# Substitutions in a minibinder against a plasmid stabilization system protein

The target is a plasmid stabilization system protein from Myxococcota: MRLRFHPLARIEYVEAIVYLEQRREGYGERFEAEVDAVLDRARHFPRSGAQVPGFPSQVDVRAFPLRVFRYTLMVGFEGDSAVVYAVAHQQRRPSYWKDRA

The starting design is an 83-residue minibinder: SPLARLALMGESLGSEKQRELYRELLKNLRAAKSNEEKAQYIDKYVAYVQENRDKLDIDTELDDEVFEAFIKVLQKYADRLRQ

Co-folded model of the target and the binder:
Amino acid sequence: MRLRFHPLARIEYVEAIVYLEQRREGYGERFEAEVDAVLDRARHFPRSGAQVPGFPSQVDVRAFPLRVFRYTLMVGFEGDSAVVYAVAHQQRRPSYWKDRA
Amino acid sequence: SPLARLALMGESLGSEKQRELYRELLKNLRAAKSNEEKAQYIDKYVAYVQENRDKLDIDTELDDEVFEAFIKVLQKYADRLRQ
Repeated sequence: MRLRFHPLARIEYVEAIVYLEQRREGYGERFEAEVDAVLDRARHFPRSGAQVPGFPSQVDVRAFPLRVFRYTLMVGFEGDSAVVYAVAHQQRRPSYWKDRA
Repeated sequence: SPLARLALMGESLGSEKQRELYRELLKNLRAAKSNEEKAQYIDKYVAYVQENRDKLDIDTELDDEVFEAFIKVLQKYADRLRQ
């Protein structure tokens, strides 16, 4: 399964890493490691994420919360492809990213 | 490191002209001796690319929303460097 980031999600990913590393040395690396683990699980088990409503039936959008850091990865699945639509801090409005899908 | 991740953010975004300028910014950030100097390099880069969007083919190569998000991340980083 091929996985890519939407441009805005990539920017959010880098923003999170930079922010967390400035809070404490090593936090950016830990965040990256958790994102990698969560995305690996998402690629192998797409339905393990909570389904996000409001999308056409051709696109299966799932939420994958991180355990350590207060972020959720929003991933859309279509065929053998996956797109990370958001690297969302959990304090943001839940639907701010939905127009990217 | 923050600089390595900033490099990844801009590596595939925008025109080749924009990416060349961004690589020069990253070089200056690596060489900078203080957080204030780093923040000043960021401010200069941001001002230049915003004023020269047409020369850099930014409007042709990059969605306005993506460009503004990219700039905002750099400005937030500069603000944090000054704190």

The site lies mostly along a helical stretch of the target, where Pro7, Leu8, Ile11, Val14, Ile17 and Val18 form a hydrophobic strip bordered by polar residues such as Arg10, Glu15, Gln22 and Glu32. The binder meets it with helix 1, helix 4 and a loop.

All structures here are predicted, and every effect on binding is computed from those models rather than measured. Each trial makes one substitution in the best design so far and is compared with that design.

## Trial 1: Leu6Phe

Leu6Phe, in binder helix 1, sends computed binding sharply down. The leucine only grazes target Val14, and with phenylalanine the complex cannot be modelled reliably. So light a contact explains little, though the ring may be too bulky here.

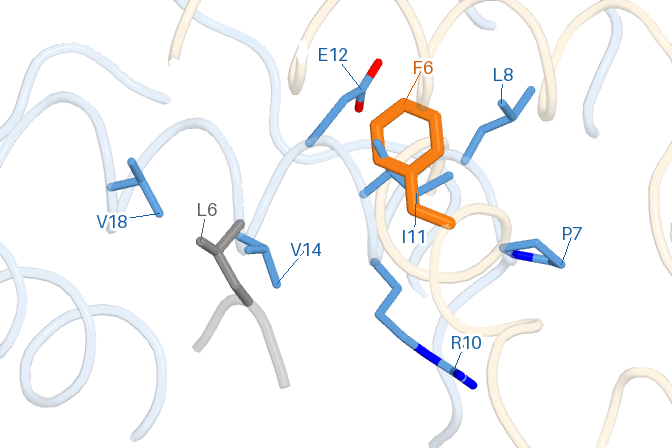
Leu6Phe laid onto the earlier design's pose, with the old side chain gray, the new one orange and target residues, including Ile11 and Val14, blue. In every panel, a dashed line is a polar contact in that particular model; only those that persist from model to model count as bonds in the text.

## Trial 2: Leu13Glu

Leu13Glu is predicted to be strongly deleterious. This binder loop leucine rests against target Pro7 and Ile11, whereas the glutamate variant finds no convincing placement. A carboxylate is costly to pull out of water, and these nonpolar neighbours probably offer nothing in return.

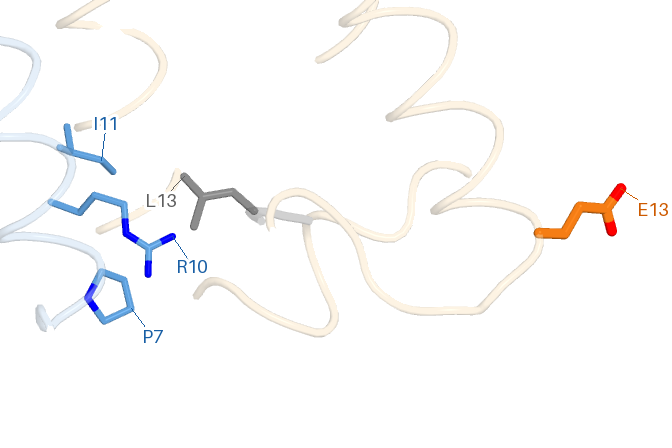
Leu13Glu overlaid on the earlier pose, beside target Pro7, Arg10 and Ile11.

## Trial 3: Val66Met

The Val66Met variant scores below the starting design. From binder helix 4, valine sits against target Pro7 and Leu8; with methionine, the binding mode is uncertain. Both side chains are hydrophobic, which suggests that the trouble lies in the extra length.

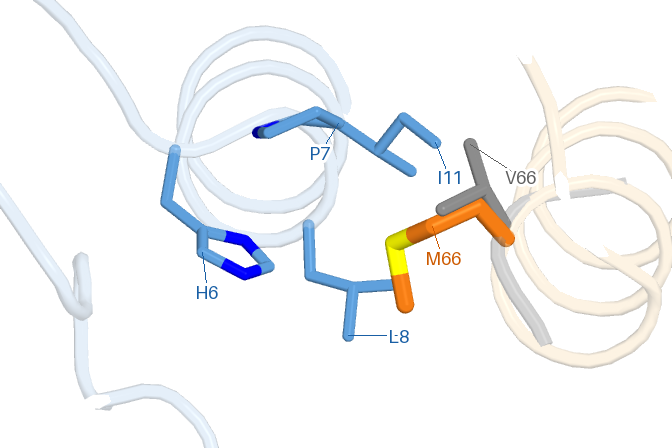
Val66Met placed on the earlier pose, with target His6, Pro7, Leu8 and Ile11.

## Trial 4: Lys76Gln

Lys76Gln, in binder helix 4, is predicted to be neutral. Lysine forms a salt bridge with target Glu15, while glutamine merely brushes Glu15 and Val18. Binder Leu13 also loses its contact with target Ile11. The salt bridge seems to add little, as is common for ion pairs that compete with water. The substitution is not kept.

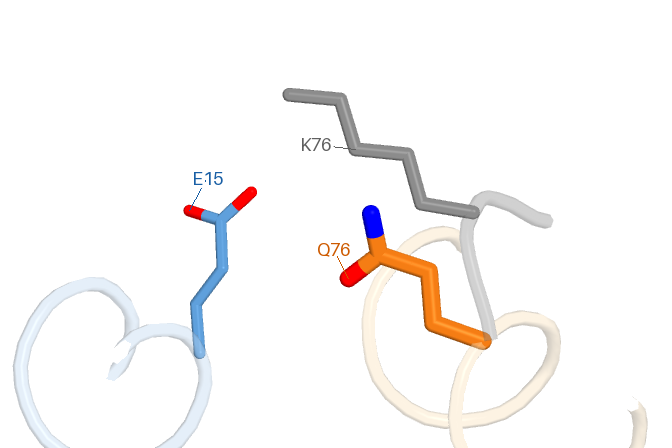
Lys76Gln next to target Glu15.

## Trial 5: Val73Arg

With Val73Arg, the design is expected to be a much weaker binder. The helix 4 valine lies against target Glu15. Arginine could in principle pair with that acid, yet no dependable complex emerges. The position may lack room for a long side chain, even one of complementary charge.

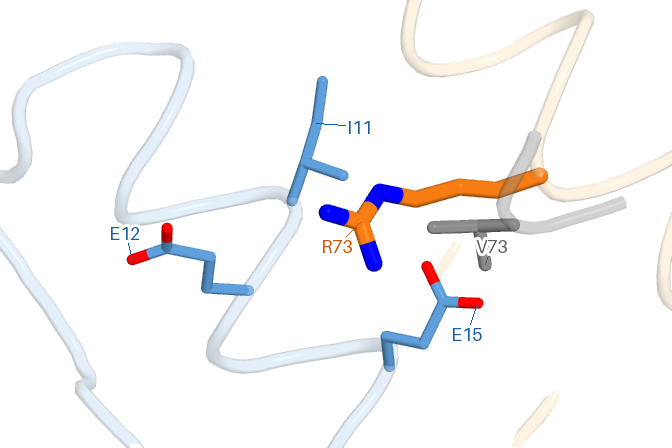
Val73Arg with target Ile11, Glu12 and Glu15.

## Trial 6: Met9Val

Computed binding goes down with Met9Val. Methionine reaches from binder helix 1 to target Ile11 and Val14, in the middle of the hydrophobic strip, and the valine variant has no well-defined position on the target. A short, branched side chain probably cannot span the same distance.

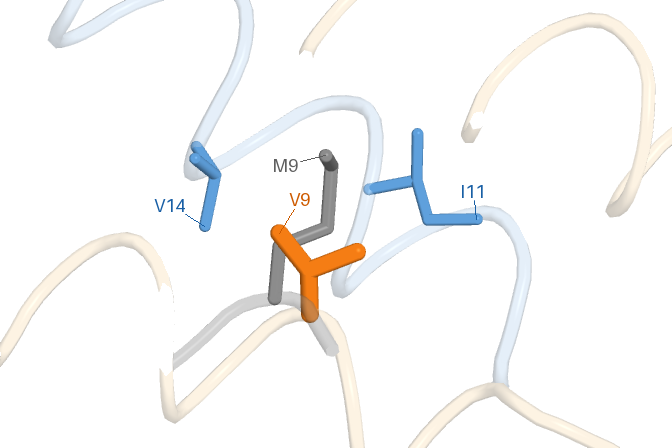
Met9Val beside target Ile11 and Val14.

## Trial 7: Met9Phe

Met9Phe scores far below the starting design. Where methionine fits against target Ile11 and Val14, phenylalanine leaves the prediction unsettled. Being large and hydrophobic is apparently not enough: a rigid ring may be unable to follow the surface as a flexible chain does.

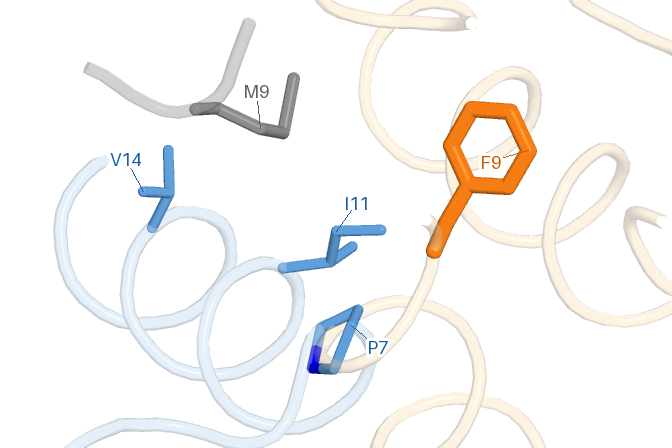
Met9Phe superimposed on the earlier pose, near target Pro7, Ile11 and Val14.

## Trial 8: Val73Tyr

Val73Tyr brings a steep fall in computed binding. The compact valine touches target Glu15, but the tyrosine variant yields no trustworthy arrangement. Tyrosine and arginine differ chemically and both far exceed valine in size, so crowding is a plausible common cause.

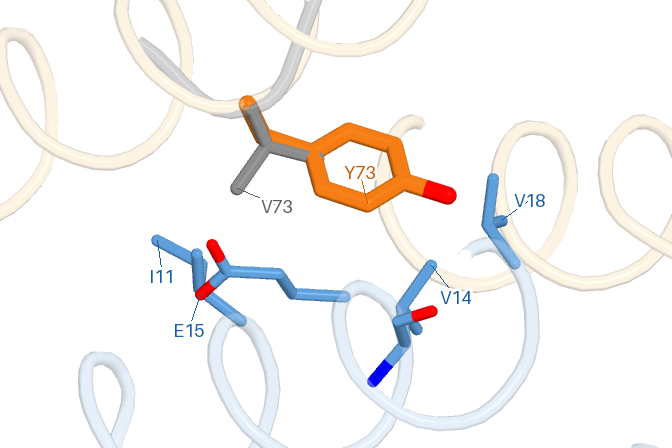
Val73Tyr laid onto the earlier pose, with target Ile11, Val14, Glu15 and Val18.

## Trial 9: Met9Gln

Met9Gln is predicted to be highly deleterious. Glutamine has roughly methionine's reach, but it would bring a polar amide up to target Ile11 and Val14, and the variant cannot be placed with confidence. Binder position 9 seems to need nonpolar character as well as length.

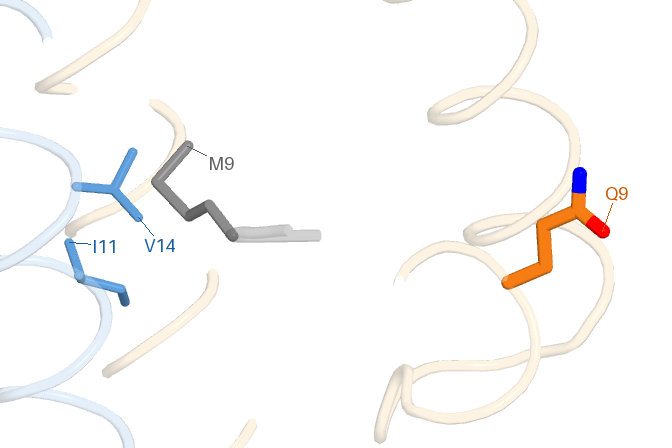
Met9Gln overlaid on the earlier pose, beside target Ile11 and Val14.

## Trial 10: Leu8Asp

Leu8Asp, in binder helix 1, sends computed binding up by a large margin. Both leucine and aspartate only skim target Arg10, and the contact changes occur nearby. Binder Glu11 now lies against Arg10, and binder Ser12 meets target Pro7 and hydrogen bonds to its backbone, while binder Leu13 lets go of target Ile11.

A negative charge near the arginine may help this part of helix 1 settle onto the target. The Leu8Asp variant becomes the best design so far.

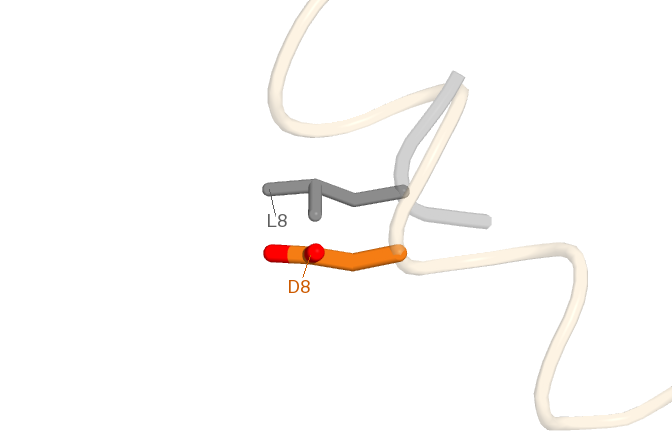
Leu8Asp, with no target residue close enough to be drawn.

## Trial 11: Met9Thr

Adding Met9Thr is expected to give a far weaker binder. Threonine touches target Arg10 instead of methionine's partners, Ile11 and Val14, and the recently gained contacts of binder Glu11 and Ser12 disappear. Binder Pro2, Leu6 and Val66 pick up target Glu21, Val14 and Ile11, respectively, without making up the loss. The pattern suggests that the binder shifts when methionine no longer anchors it.

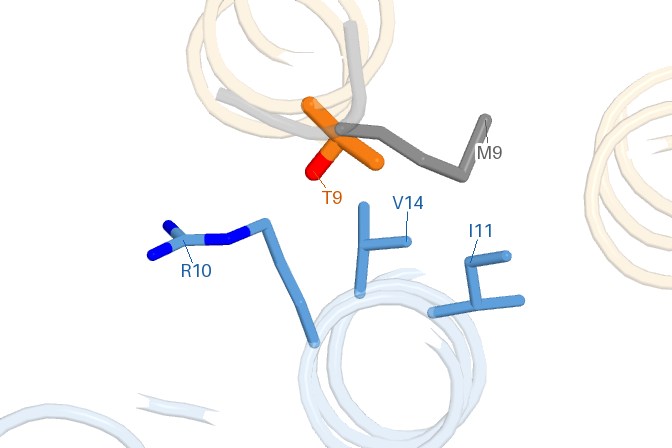
Met9Thr with target Arg10, Ile11 and Val14.

## Trial 12: Arg5Pro

Arg5Pro scores about level with the best design so far. In binder helix 1, arginine contacts target Val14 and Ile17 and forms a salt bridge with Glu32; proline retains just the two hydrophobic contacts. This ion pair also looks dispensable, and proline may be tolerated because it falls near the start of the helix. The design keeps arginine.

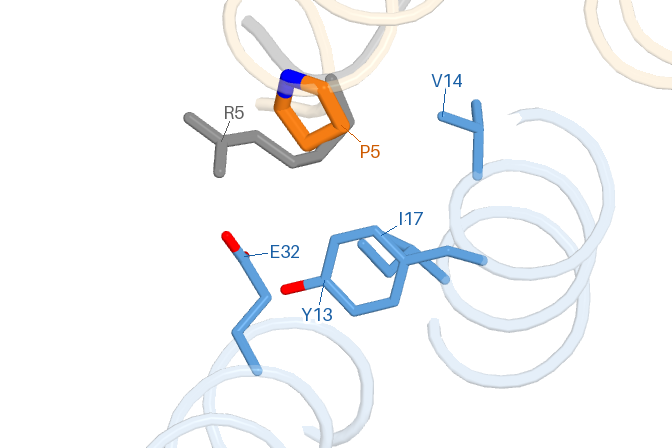
Arg5Pro among target Tyr13, Val14, Ile17 and Glu32.

## Trial 13: Phe70Thr

Phe70Thr, in binder helix 4, is predicted to be beneficial. Neither side chain makes more than glancing contact with target Ile11, so the effect looks indirect. Binder Glu11 gains a salt bridge and Ser12 a hydrogen bond, both with target Arg10. Binder Leu62 reaches target Leu8, while binder Val66 loses target Pro7.

Removing the bulky ring may let the helices seat themselves differently. Phe70Thr is carried forward with Leu8Asp.

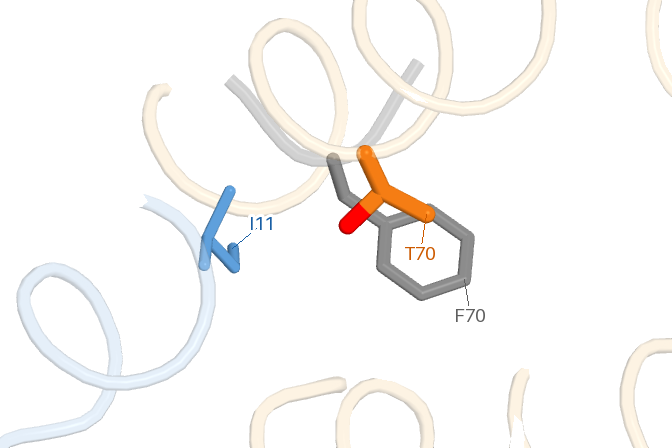
Phe70Thr near target Ile11.

## Trial 14: Val73Lys

Computed binding drops steeply with Val73Lys. Valine still rests on target Glu15, and lysine, despite its opposite charge, gives no reliable model of the complex. Together with arginine and tyrosine, this points to a tight limit on size at binder position 73.

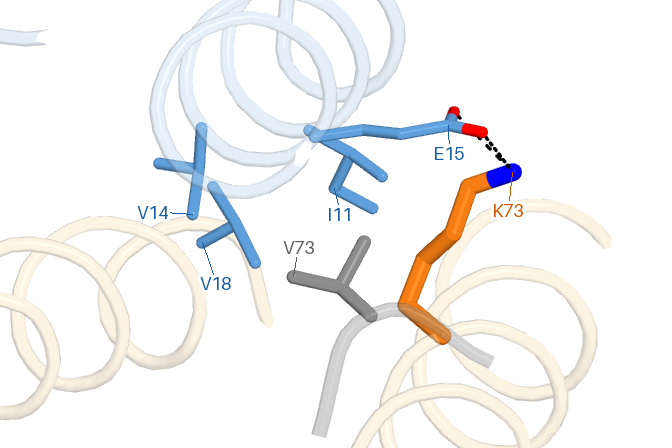
Val73Lys with target Ile11, Val14, Glu15 and Val18.

## Trial 15: Glu11Asp

Glu11Asp leaves computed binding essentially unchanged. The shorter acid on binder helix 1 stays in contact with target Arg10 but gives up glutamate's salt bridge. Having a negative charge nearby may matter more than the exact pairing geometry. Glutamate stays in the design.

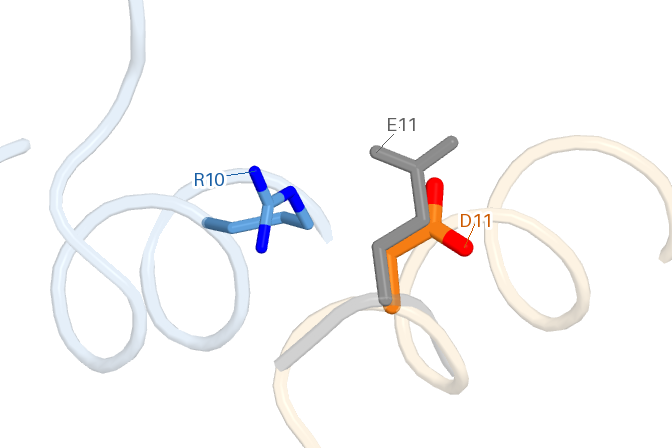
Glu11Asp beside target Arg10.

## Trial 16: Val66Leu

The Val66Leu variant is expected to be a much weaker binder. Leucine keeps valine's contacts with target Leu8 and Ile11 and adds Pro7. However, binder Glu11 loses its packing and salt bridge with target Arg10, and binder Ser12 loses its hydrogen bond to the Pro7 backbone. The larger side chain may wedge helix 1 away from the target, consistent with the decline for methionine here.

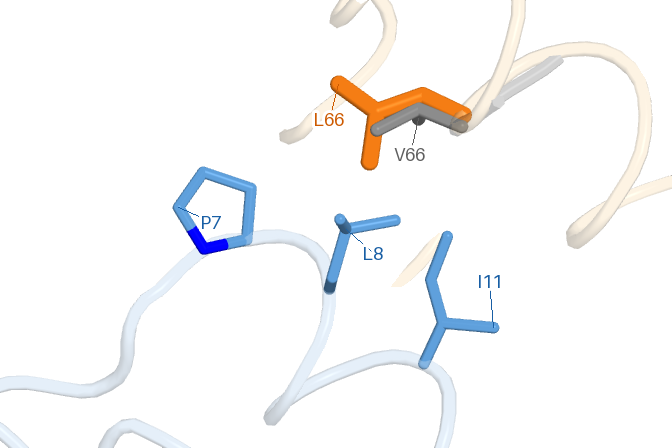
Val66Leu with target Pro7, Leu8 and Ile11.

## Trial 17: Leu62Phe

Leu62Phe, in binder helix 4, scores below the best design so far. Leucine touches target Leu8, while phenylalanine spreads across His6, Pro7 and Leu8. These contacts do not explain the decline, and leucine is retained.

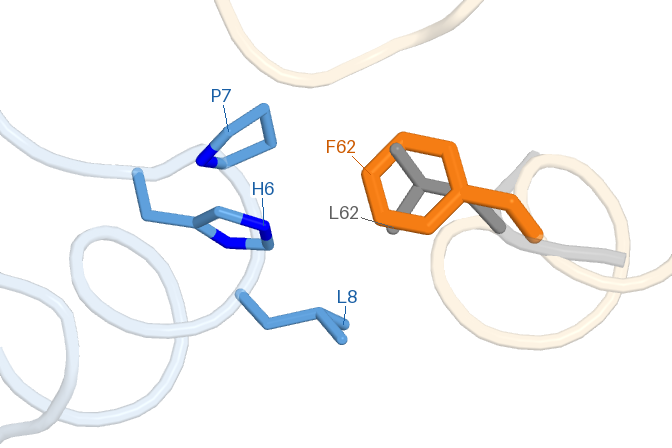
Leu62Phe near target His6, Pro7 and Leu8.

## Trial 18: Arg80Leu

Computed binding goes up with Arg80Leu. Late in binder helix 4, arginine lies against target Glu21 and Gln22 and forms a salt bridge with Glu21. Leucine keeps both contacts without the ion pair. Binder Lys76 also gains a backbone hydrogen bond to target Gln22, and binder Gln83 hydrogen bonds to the backbone of Gln22. The shorter side chain may let the binder's C-terminal end draw closer, and the substitution is kept.

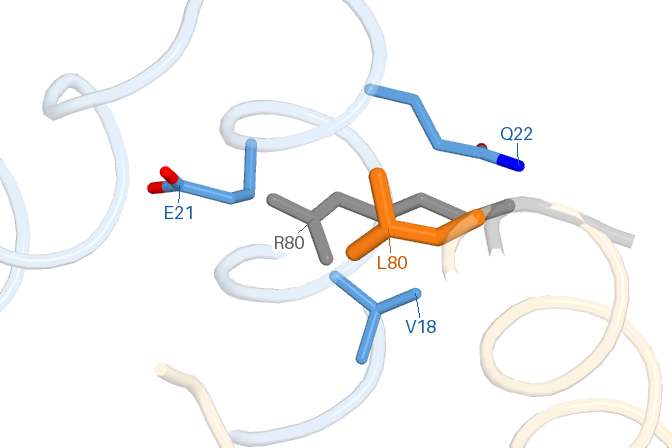
Arg80Leu with target Val18, Glu21 and Gln22.

## The final design: Leu8Asp/Phe70Thr/Arg80Leu

The best design overall carries Leu8Asp/Phe70Thr/Arg80Leu. It is expected to be a much stronger binder than the starting design, and its interface is predicted with confidence.

Its sequence is: SPLARLADMGESLGSEKQRELYRELLKNLRAAKSNEEKAQYIDKYVAYVQENRDKLDIDTELDDEVFEATIKVLQKYADLLRQ

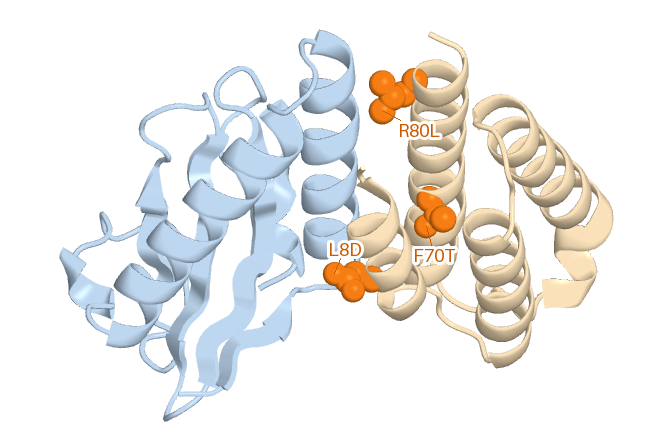
The final complex, with the target pale blue, the binder pale orange and the side chains changed by Leu8Asp/Phe70Thr/Arg80Leu as orange spheres.

## What this target wants from a binder

The predictions favor closely fitted nonpolar side chains along the target's hydrophobic strip. Binder Met9 covers target Ile11 and Val14, and its long, flexible chain is preferred to every shorter, aromatic or polar replacement tried. Binder positions 66 and 73 favor compact valines, positions 6 and 62 favor leucine over phenylalanine, and position 13 favors leucine over glutamate.

Near target Arg10, the models favor acidic and polar binder residues: aspartate at 8, either acid at 11, and hydrogen bonds from Ser12, though that serine is never varied. On helix 4, they prefer threonine to phenylalanine at 70, and leucine to arginine at 80, opposite target Glu21 and Gln22. The salt bridges from binder positions 5, 11, 76 and 80 can each be lost individually without a clear predicted cost.

The predictions argue against adding bulk along the strip, putting polar groups at binder positions 9 and 13, and reaching for target Glu15 with a long basic residue at 73. Extra local contacts can accompany weaker computed binding, so each substitution is best judged by what happens across the whole interface.